Mutational series of a minibinder against a dinitrogenase cofactor biosynthesis domain

The target was a bacterial dinitrogenase iron-molybdenum cofactor biosynthesis domain-containing protein. The site comprised the edge of a β-strand and the helices and loops around it. All structures and binding effects described here were computational predictions, and none was measured.

Target sequence: MKVAITSTGDSLDSAMDPRFGRCAFFALYDTETKKVEFILNTAKTAEEGAGPAAVQIVAPHQVVKIISGDFGVKIKSLLTDLKIQMIVMKQEKTIKEIIDLLNQQV

Starting minibinder, 77 residues: RTVHFSVDLGGLEYVVGMPFEFLEELLNAIPSEEAAQEALVEEYLRQSPELARREVRRNAREMRRNARRALREAQRQ

In silico complex, binder last:
Amino acid sequence: MKVAITSTGDSLDSAMDPRFGRCAFFALYDTETKKVEFILNTAKTAEEGAGPAAVQIVAPHQVVKIISGDFGVKIKSLLTDLKIQMIVMKQEKTIKEIIDLLNQQV
Amino acid sequence: RTVHFSVDLGGLEYVVGMPFEFLEELLNAIPSEEAAQEALVEEYLRQSPELARREVRRNAREMRRNARRALREAQRQ
């Protein structure tokens, strides 16, 4: 399955970005292949509607889970409708640390 | 209208969404706390079949409390 993690940078050592719509990058992690791909979040600079625009960037990658620091109310409804599970991480962690947690998860 | 609430599974905070009418019937019409908790567990597992049943059940009391709080908040709006 594919998981998107909002990231402040383009490496495993990057901190998770607490912002969903205006994060710097998405780290796309495939739990089957263990491969990570970083993509630039071009919605970050949107004048308005960054959240829905970010969903449009992530959804085509067949993501079933998104990990970030917070999700807006409208985004929660949109992701629920798309059957994309949301995981909130309040603790400061790197992309690698989050991937390690996912590999230990149910 | 979807109501969102959280449950902690394995140290990760999962956001759960369920229809307002479903939660209203479940939380108000089922008299047993245990039965209401089991109904929430079964619905969440239906939405997310990849989750371990045992792990979701372990957190059922938290799920019910958070769902009730979220429903009450939604009813005020």
């Amino acid at each position: 399955m594919k998981v998107a993690i909002t990231s402040t940078g383009d490496s495993l050592d990057s901190a998770m970005d607490p912002r969903f719509g205006r994060c710097a990058f998405f780290a796309l992690y495939d739990t089957e292949t263990k491969k990570v791909e970083f993509i630039l979040n071009t919605a970050k600079t949107a004048e308005e509607g960054a959240g829905p625009a970010a969903v449009q960037i992530v959804a085509p990658h067949q993501v079933v889970k998104i990990i970030s620091g917070d999700f807006g109310v409208k985004i929660k409804s949109l992701l629920t409708d798309l059957k994309i599970q949301m995981i909130v991480m309040k603790q400061e962690k790197t992309i690698k640390e989050i991937i390690d947690l996912l590999n230990q998860q149910v | 209208r979807t109501v969102h609430f959280s449950v902690d599974l394995g140290g990760l905070e999962y956001v759960v969404g369920m229809p307002f009418e479903f939660l209203e019937e479940l939380l108000n019409a089922i008299p047993s706390e245990e039965a209401a908790q089991e109904a929430l567990v079964e619905e969440y597992l239906r939405q997310s079949p990849e989750l371990a049943r045992r792990e979701v059940r372990r957190n059922a009391r938290e799920m019910r409390r958070n769902a009730r709080r979220a429903l009450r908040e939604a009813q005020r709006q």

In the starting model, the binder's second strand paired with the target's strand through backbone hydrogen bonds from binder E13 and V15 to target V88 and M86, respectively. Each trial mutated the best design to that point, termed the current lead. All mutations were in the binder.

Trial 1. E50N replaced a loop glutamate that grazed target K65 and Q85. The binder carrying it was predicted to roughly match the current lead in binding the target, and the lead was unchanged. N50 only brushed target M1. Removing the negative charge probably cost little because the glutamate had never properly engaged K65.

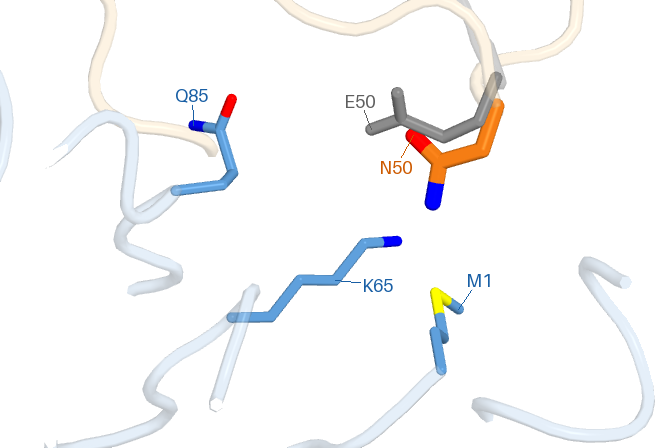
Close-up of E50N with target M1, K65 and Q85, showing the old side chain in gray, the new one in orange and target residues in blue. Dashes in these pictures mark polar contacts in a single prediction; the discussion ignores those that don't recur across predictions.

Trial 2. L9F was combined with E50Q. L9, in the first strand, hydrogen-bonded through its backbone to target Q105, while E50 lay at the margin of target K65 and Q85. The predicted effect of the pair was to weaken binding, and neither was kept. F9 scarcely contacted Q105, whereas Q50 retained the glutamate's marginal contacts. The lost hydrogen bond suggested a poorly accommodated aromatic ring, although neither mutation was tested alone.

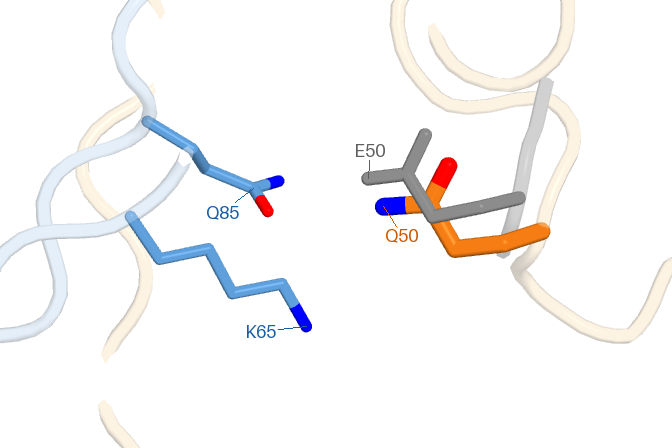
Close-up of E50Q with target K65 and Q85.

Trial 3. E55A shortened a third-helix glutamate that had no consistent target contact. The variant's computed affinity was higher than that of the current lead, which it replaced. A55 likewise made no stable contact, but target Q85 gained a hydrogen bond with the backbone of binder V15 and lost one with binder S48. Alanine favors helices and may have steadied the fold, though no direct contact explained the gain.

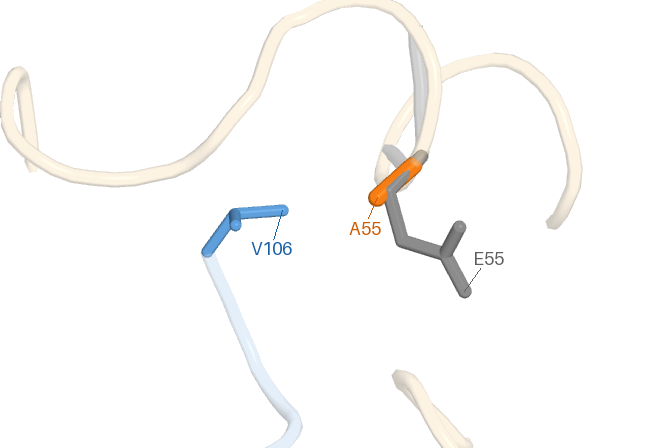
Close-up of E55A with target V106.

Trial 4. L12K and E13I changed adjacent second-strand residues. L12 rested against target I87 and M89, and E13 lay against target V88, with which it shared backbone hydrogen bonding. The pair was predicted to be strongly affinity-reducing and was discarded. The variant could not be placed reliably on the target, so its contacts were unknown. A charge facing nonpolar I87 and M89 was a plausible cause, but a contribution from E13I could not be excluded.

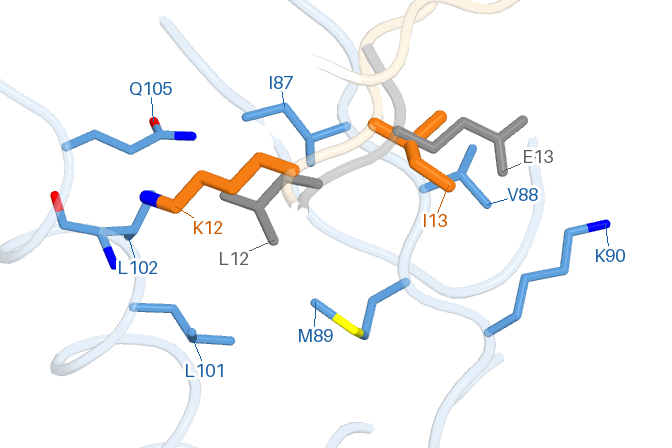
Close-up of L12K and E13I, with the variant overlaid on the earlier design's pose beside target I87, V88, M89, K90, L101, L102 and Q105.

Trial 5. Y14R replaced a second-strand tyrosine that packed against target Q85 and I87 and hydrogen-bonded to target Q105. Judged against the current lead, the variant's modelled hold was far looser, and it was set aside. R14 still reached I87 and Q105 but brought its positive charge close to target K65. Hydrogen bonds from binder L9, V15 and Y44 disappeared, although S48 regained its bond and E50 formed a salt bridge with K65. Charge repulsion and loss of the ring probably outweighed these additions.

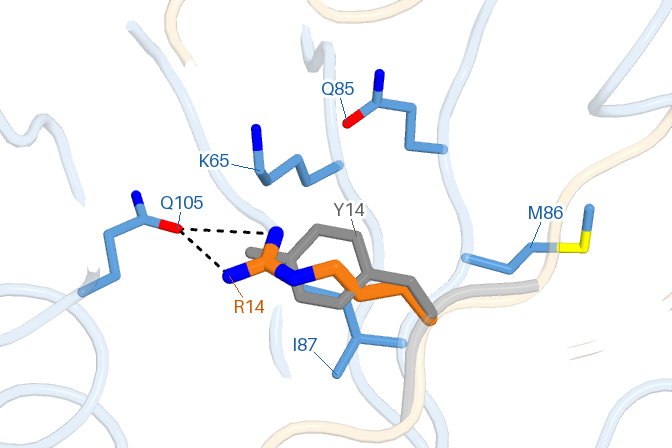
Close-up of Y14R with target K65, Q85, M86, I87 and Q105.

Trial 6. A60V enlarged a third-helix alanine lying away from the target. It yielded a binder expected to grip less firmly than the current lead, and was not retained. V60 also stayed clear of the target, and the return of the bond between binder S48 and target Q85 did not explain the decline. Valine, which branches at its β-carbon, may have suited the helix less well.

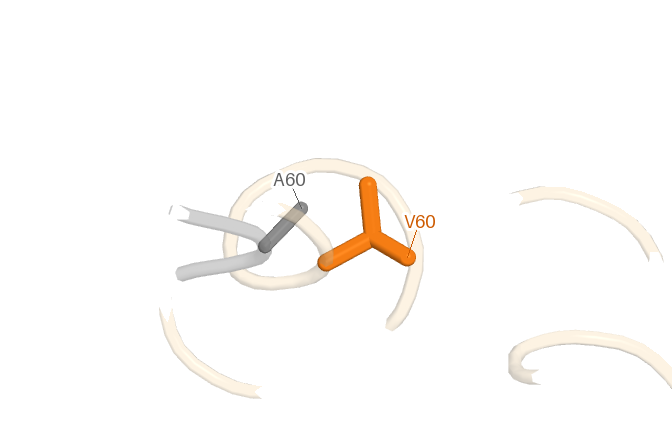
Close-up of A60V, with no target residue near enough to be drawn.

Trial 7. V15L lengthened a second-strand valine that contacted target K76 and M86 and hydrogen-bonded through its backbone to target Q85 and M86. In the prediction, this binder performed about as well as the current lead, so valine stayed. L15 preserved those interactions and also reached target V88. The position seemed to accept either aliphatic side chain, with no evident benefit from the extra packing.

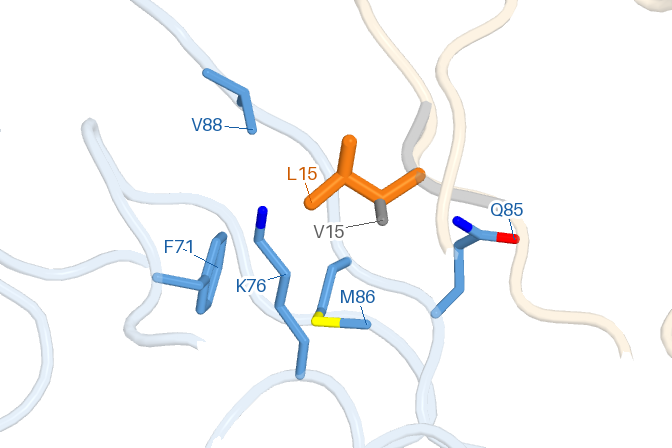
Close-up of V15L with target F71, K76, Q85, M86 and V88.

Trial 8. A36I, in the second helix, was paired with the loop mutation E50D. Neither original residue contacted the target consistently in the current lead. Together the mutations strengthened predicted binding, and both were carried forward with E55A. I36 formed no lasting contact, whereas D50 made a salt bridge with target K65. The shorter aspartate may have held its carboxylate in a better position, but an indirect contribution from I36 remained possible.

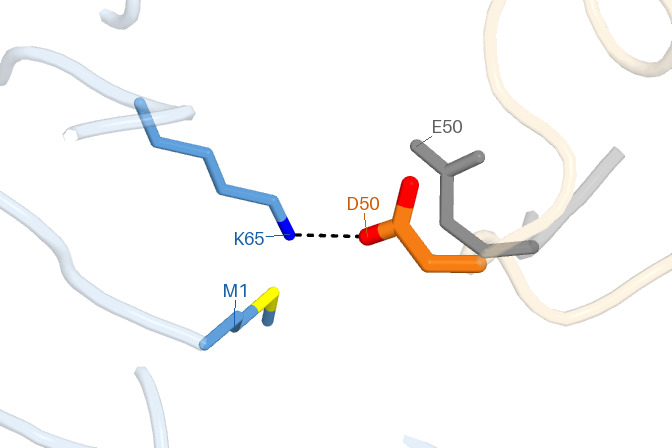
Close-up of E50D with target M1 and K65.

Trial 9. L12I exchanged the leucine lying against target I87 and M89 for its isomer. The variant's modelled affinity was far lower than that of the current lead, and leucine was kept. I12 only skimmed target I87 and Q105, and the backbone hydrogen bonds from binder L9 to target Q105 and binder V15 to target Q85 were lost. Hydrophobicity alone appeared insufficient, since moving the branch toward the backbone probably spoiled the fit.

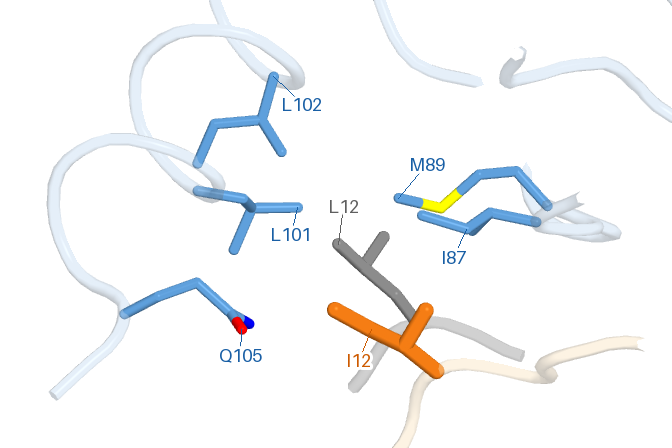
Close-up of L12I with target I87, M89, L101, L102 and Q105.

Trial 10. D50P replaced the loop aspartate that paired with target K65. The mutation was computed to be affinity-reducing and was dropped. P50 had no persistent target contact, while binder H4 gained packing against target S77. The result was consistent with a useful salt bridge, although proline's constrained backbone could also have altered the loop.

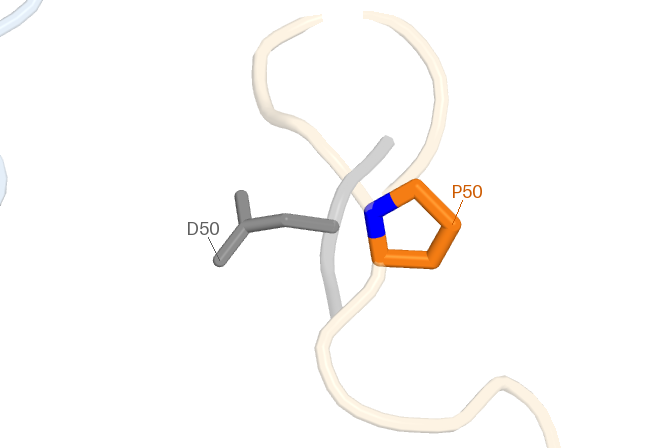
Close-up of D50P, with the old binder overlaid on the new pose and no target residue near enough to be drawn.

Trial 11. L9Y replaced the first-strand leucine whose backbone bonded to target Q105. Relative to the current lead, the predicted hold was much looser, and the lead stood. Y9 packed against Q105 without that hydrogen bond, and target Q85 exchanged binder Y44 for S48 as a partner. As with the phenylalanine variant, a bulky ring may have displaced the strand from its preferred position.

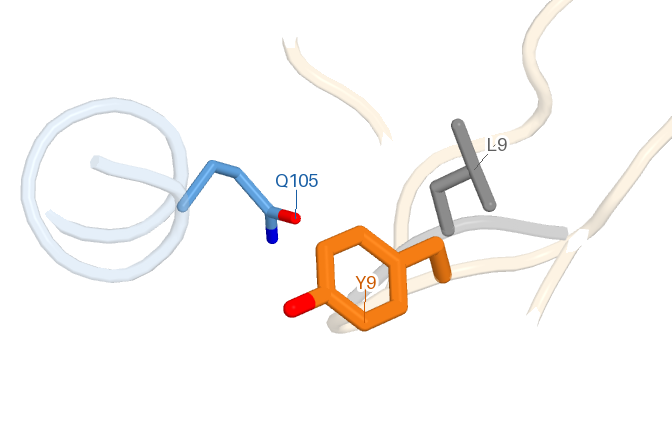
Close-up of L9Y with target Q105.

Trial 12. H4S shortened a first-strand histidine that lay against target K76 and hydrogen-bonded to both the K76 backbone and target T80. The resulting binder was predicted to grip far less firmly than the current lead and was discarded. S4 hardly reached K76 and made neither bond. Binder Y14, V15 and Y44 also lost hydrogen bonds, despite new contacts from L9 and S48. Serine, though polar, was presumably too short to anchor the binder to this target helix.

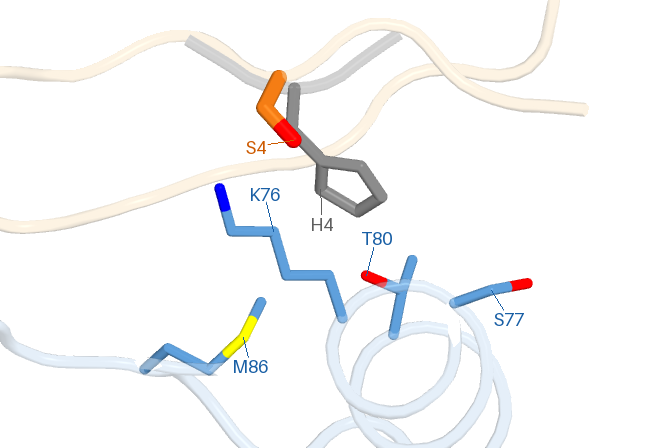
Close-up of H4S with target K76, S77, T80 and M86.

Trial 13. L12E was combined with A52L. L12 sat against target I87 and M89, while A52, in a loop, grazed target V106. The computed effect was to weaken binding greatly, and neither mutation was kept. E12 retained M89 but lost I87, L52 remained marginal, and binder L9, Y14 and V15 lost hydrogen bonds. A carboxylate on a nonpolar surface was the likelier cause, although the two effects were not separated.

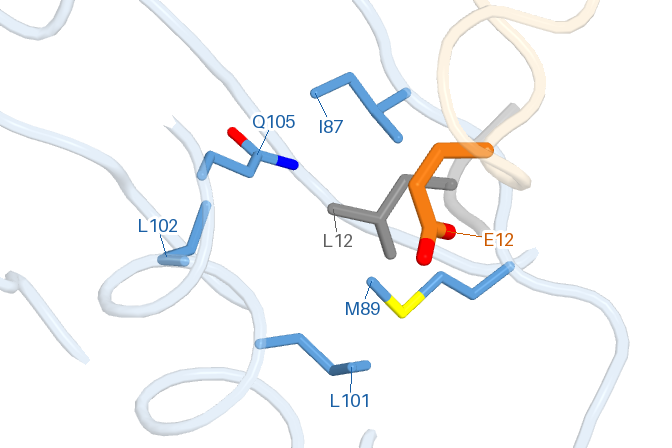
Close-up of L12E with target I87, M89, L101, L102 and Q105.

Trial 14. A52V changed only the loop alanine at the fringe of target V106. Judged against the current lead, the modelled hold was neither clearly firmer nor looser, so alanine stayed. V52 made no regular target contact, and binder H4 gained packing against target S77. This side chain seemed to matter little, which indirectly supported L12E as the main liability in the preceding trial.

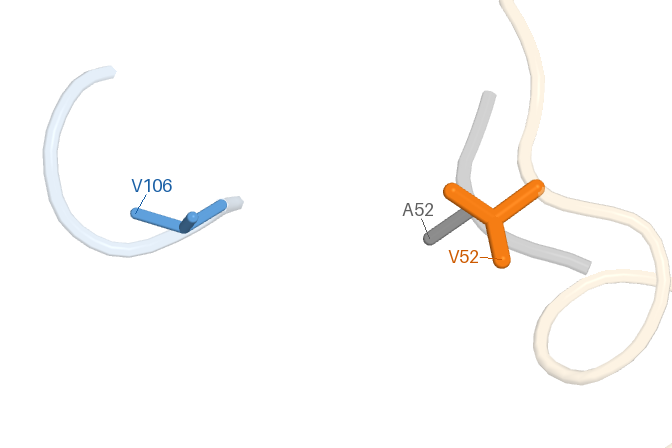
Close-up of A52V with target V106.

Trial 15. F22E replaced a first-helix phenylalanine that had no stable target contact. It yielded a binder expected to grip more firmly, which became the current lead. E22 also lay away from the target. Elsewhere, binder L12 reached target L102, binder L9 traded its hydrogen bond to target Q105 for packing, and binder S48 bonded to target Q85. Binder Y14 and V15 lost their bonds to Q105 and Q85, respectively. The mutation may have subtly reseated the binder, but the contacts did not establish how.

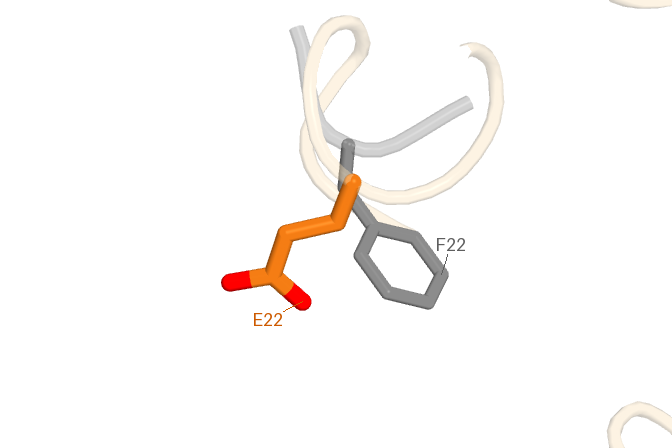
Close-up of F22E, with no target residue near enough to be drawn.

Trial 16. L9K replaced the leucine now packed against target Q105. The binder carrying it was predicted to fall far short of the current lead and was not adopted. K9 hydrogen-bonded to Q105 through both backbone and side chain, while the bond between the backbones of binder A52 and Q105 was lost. The new polar contacts apparently could not compensate for that bond and for leucine's nonpolar packing.

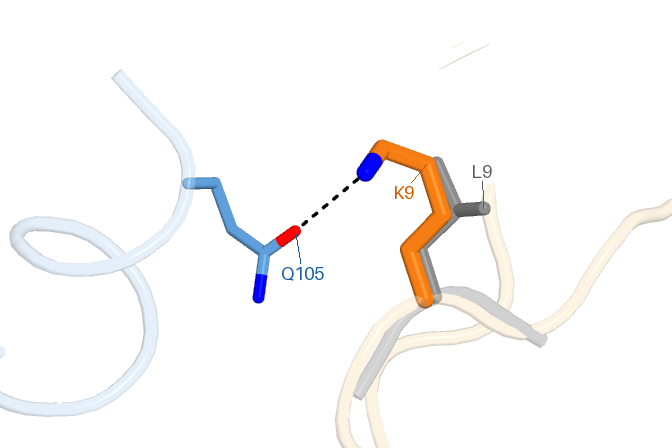
Close-up of L9K with target Q105.

The best design overall was that of trial 15, carrying F22E, A36I, E50D and E55A. Its predicted binding was far better than that of the starting design, and its interface was modelled with confidence.

Final sequence: RTVHFSVDLGGLEYVVGMPFEELEELLNAIPSEEAIQEALVEEYLRQSPDLARRAVRRNAREMRRNARRALREAQRQ

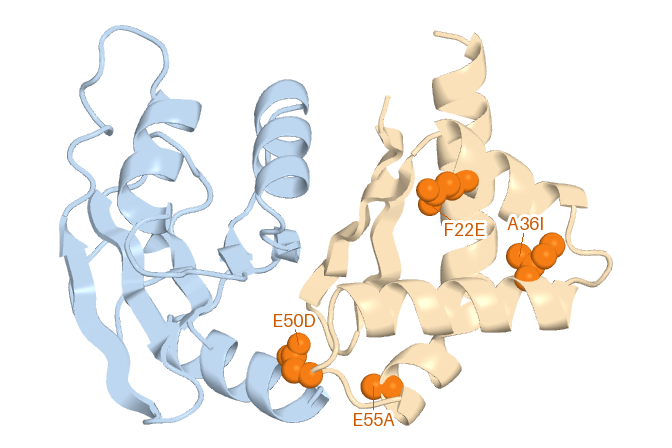
The whole final complex, with the target in pale blue, the binder in pale orange and side chains that differ from the start as orange spheres.

Taken together, the predictions favored a binder strand paired with target M86 and V88 through the backbones of positions 15 and 13, with valine or leucine at 15. They favored leucine at 12 against the nonpolar surface of target I87, M89, L101 and L102, and tyrosine at 14 over target Q85 and I87. Around this core, the preferred residues were histidine at 4 for target K76 and T80, leucine at 9 against target Q105, and aspartate at 50 opposite target K65. Binder L51 and the A52 backbone also engaged Q105, while the bond from binder S48 to Q85 appeared in better and worse variants alike. Away from the interface, E22 and A55 were favored, and I36 was supported only in combination with D50.

The predictions disfavored β-branching at binder position 12 and, on the evidence of paired mutations, either charge there. They also argued against aromatic rings or lysine at 9, a positive charge at 14 beside target K65, a side chain as short as serine at 4, proline at 50 and valine at helical position 60.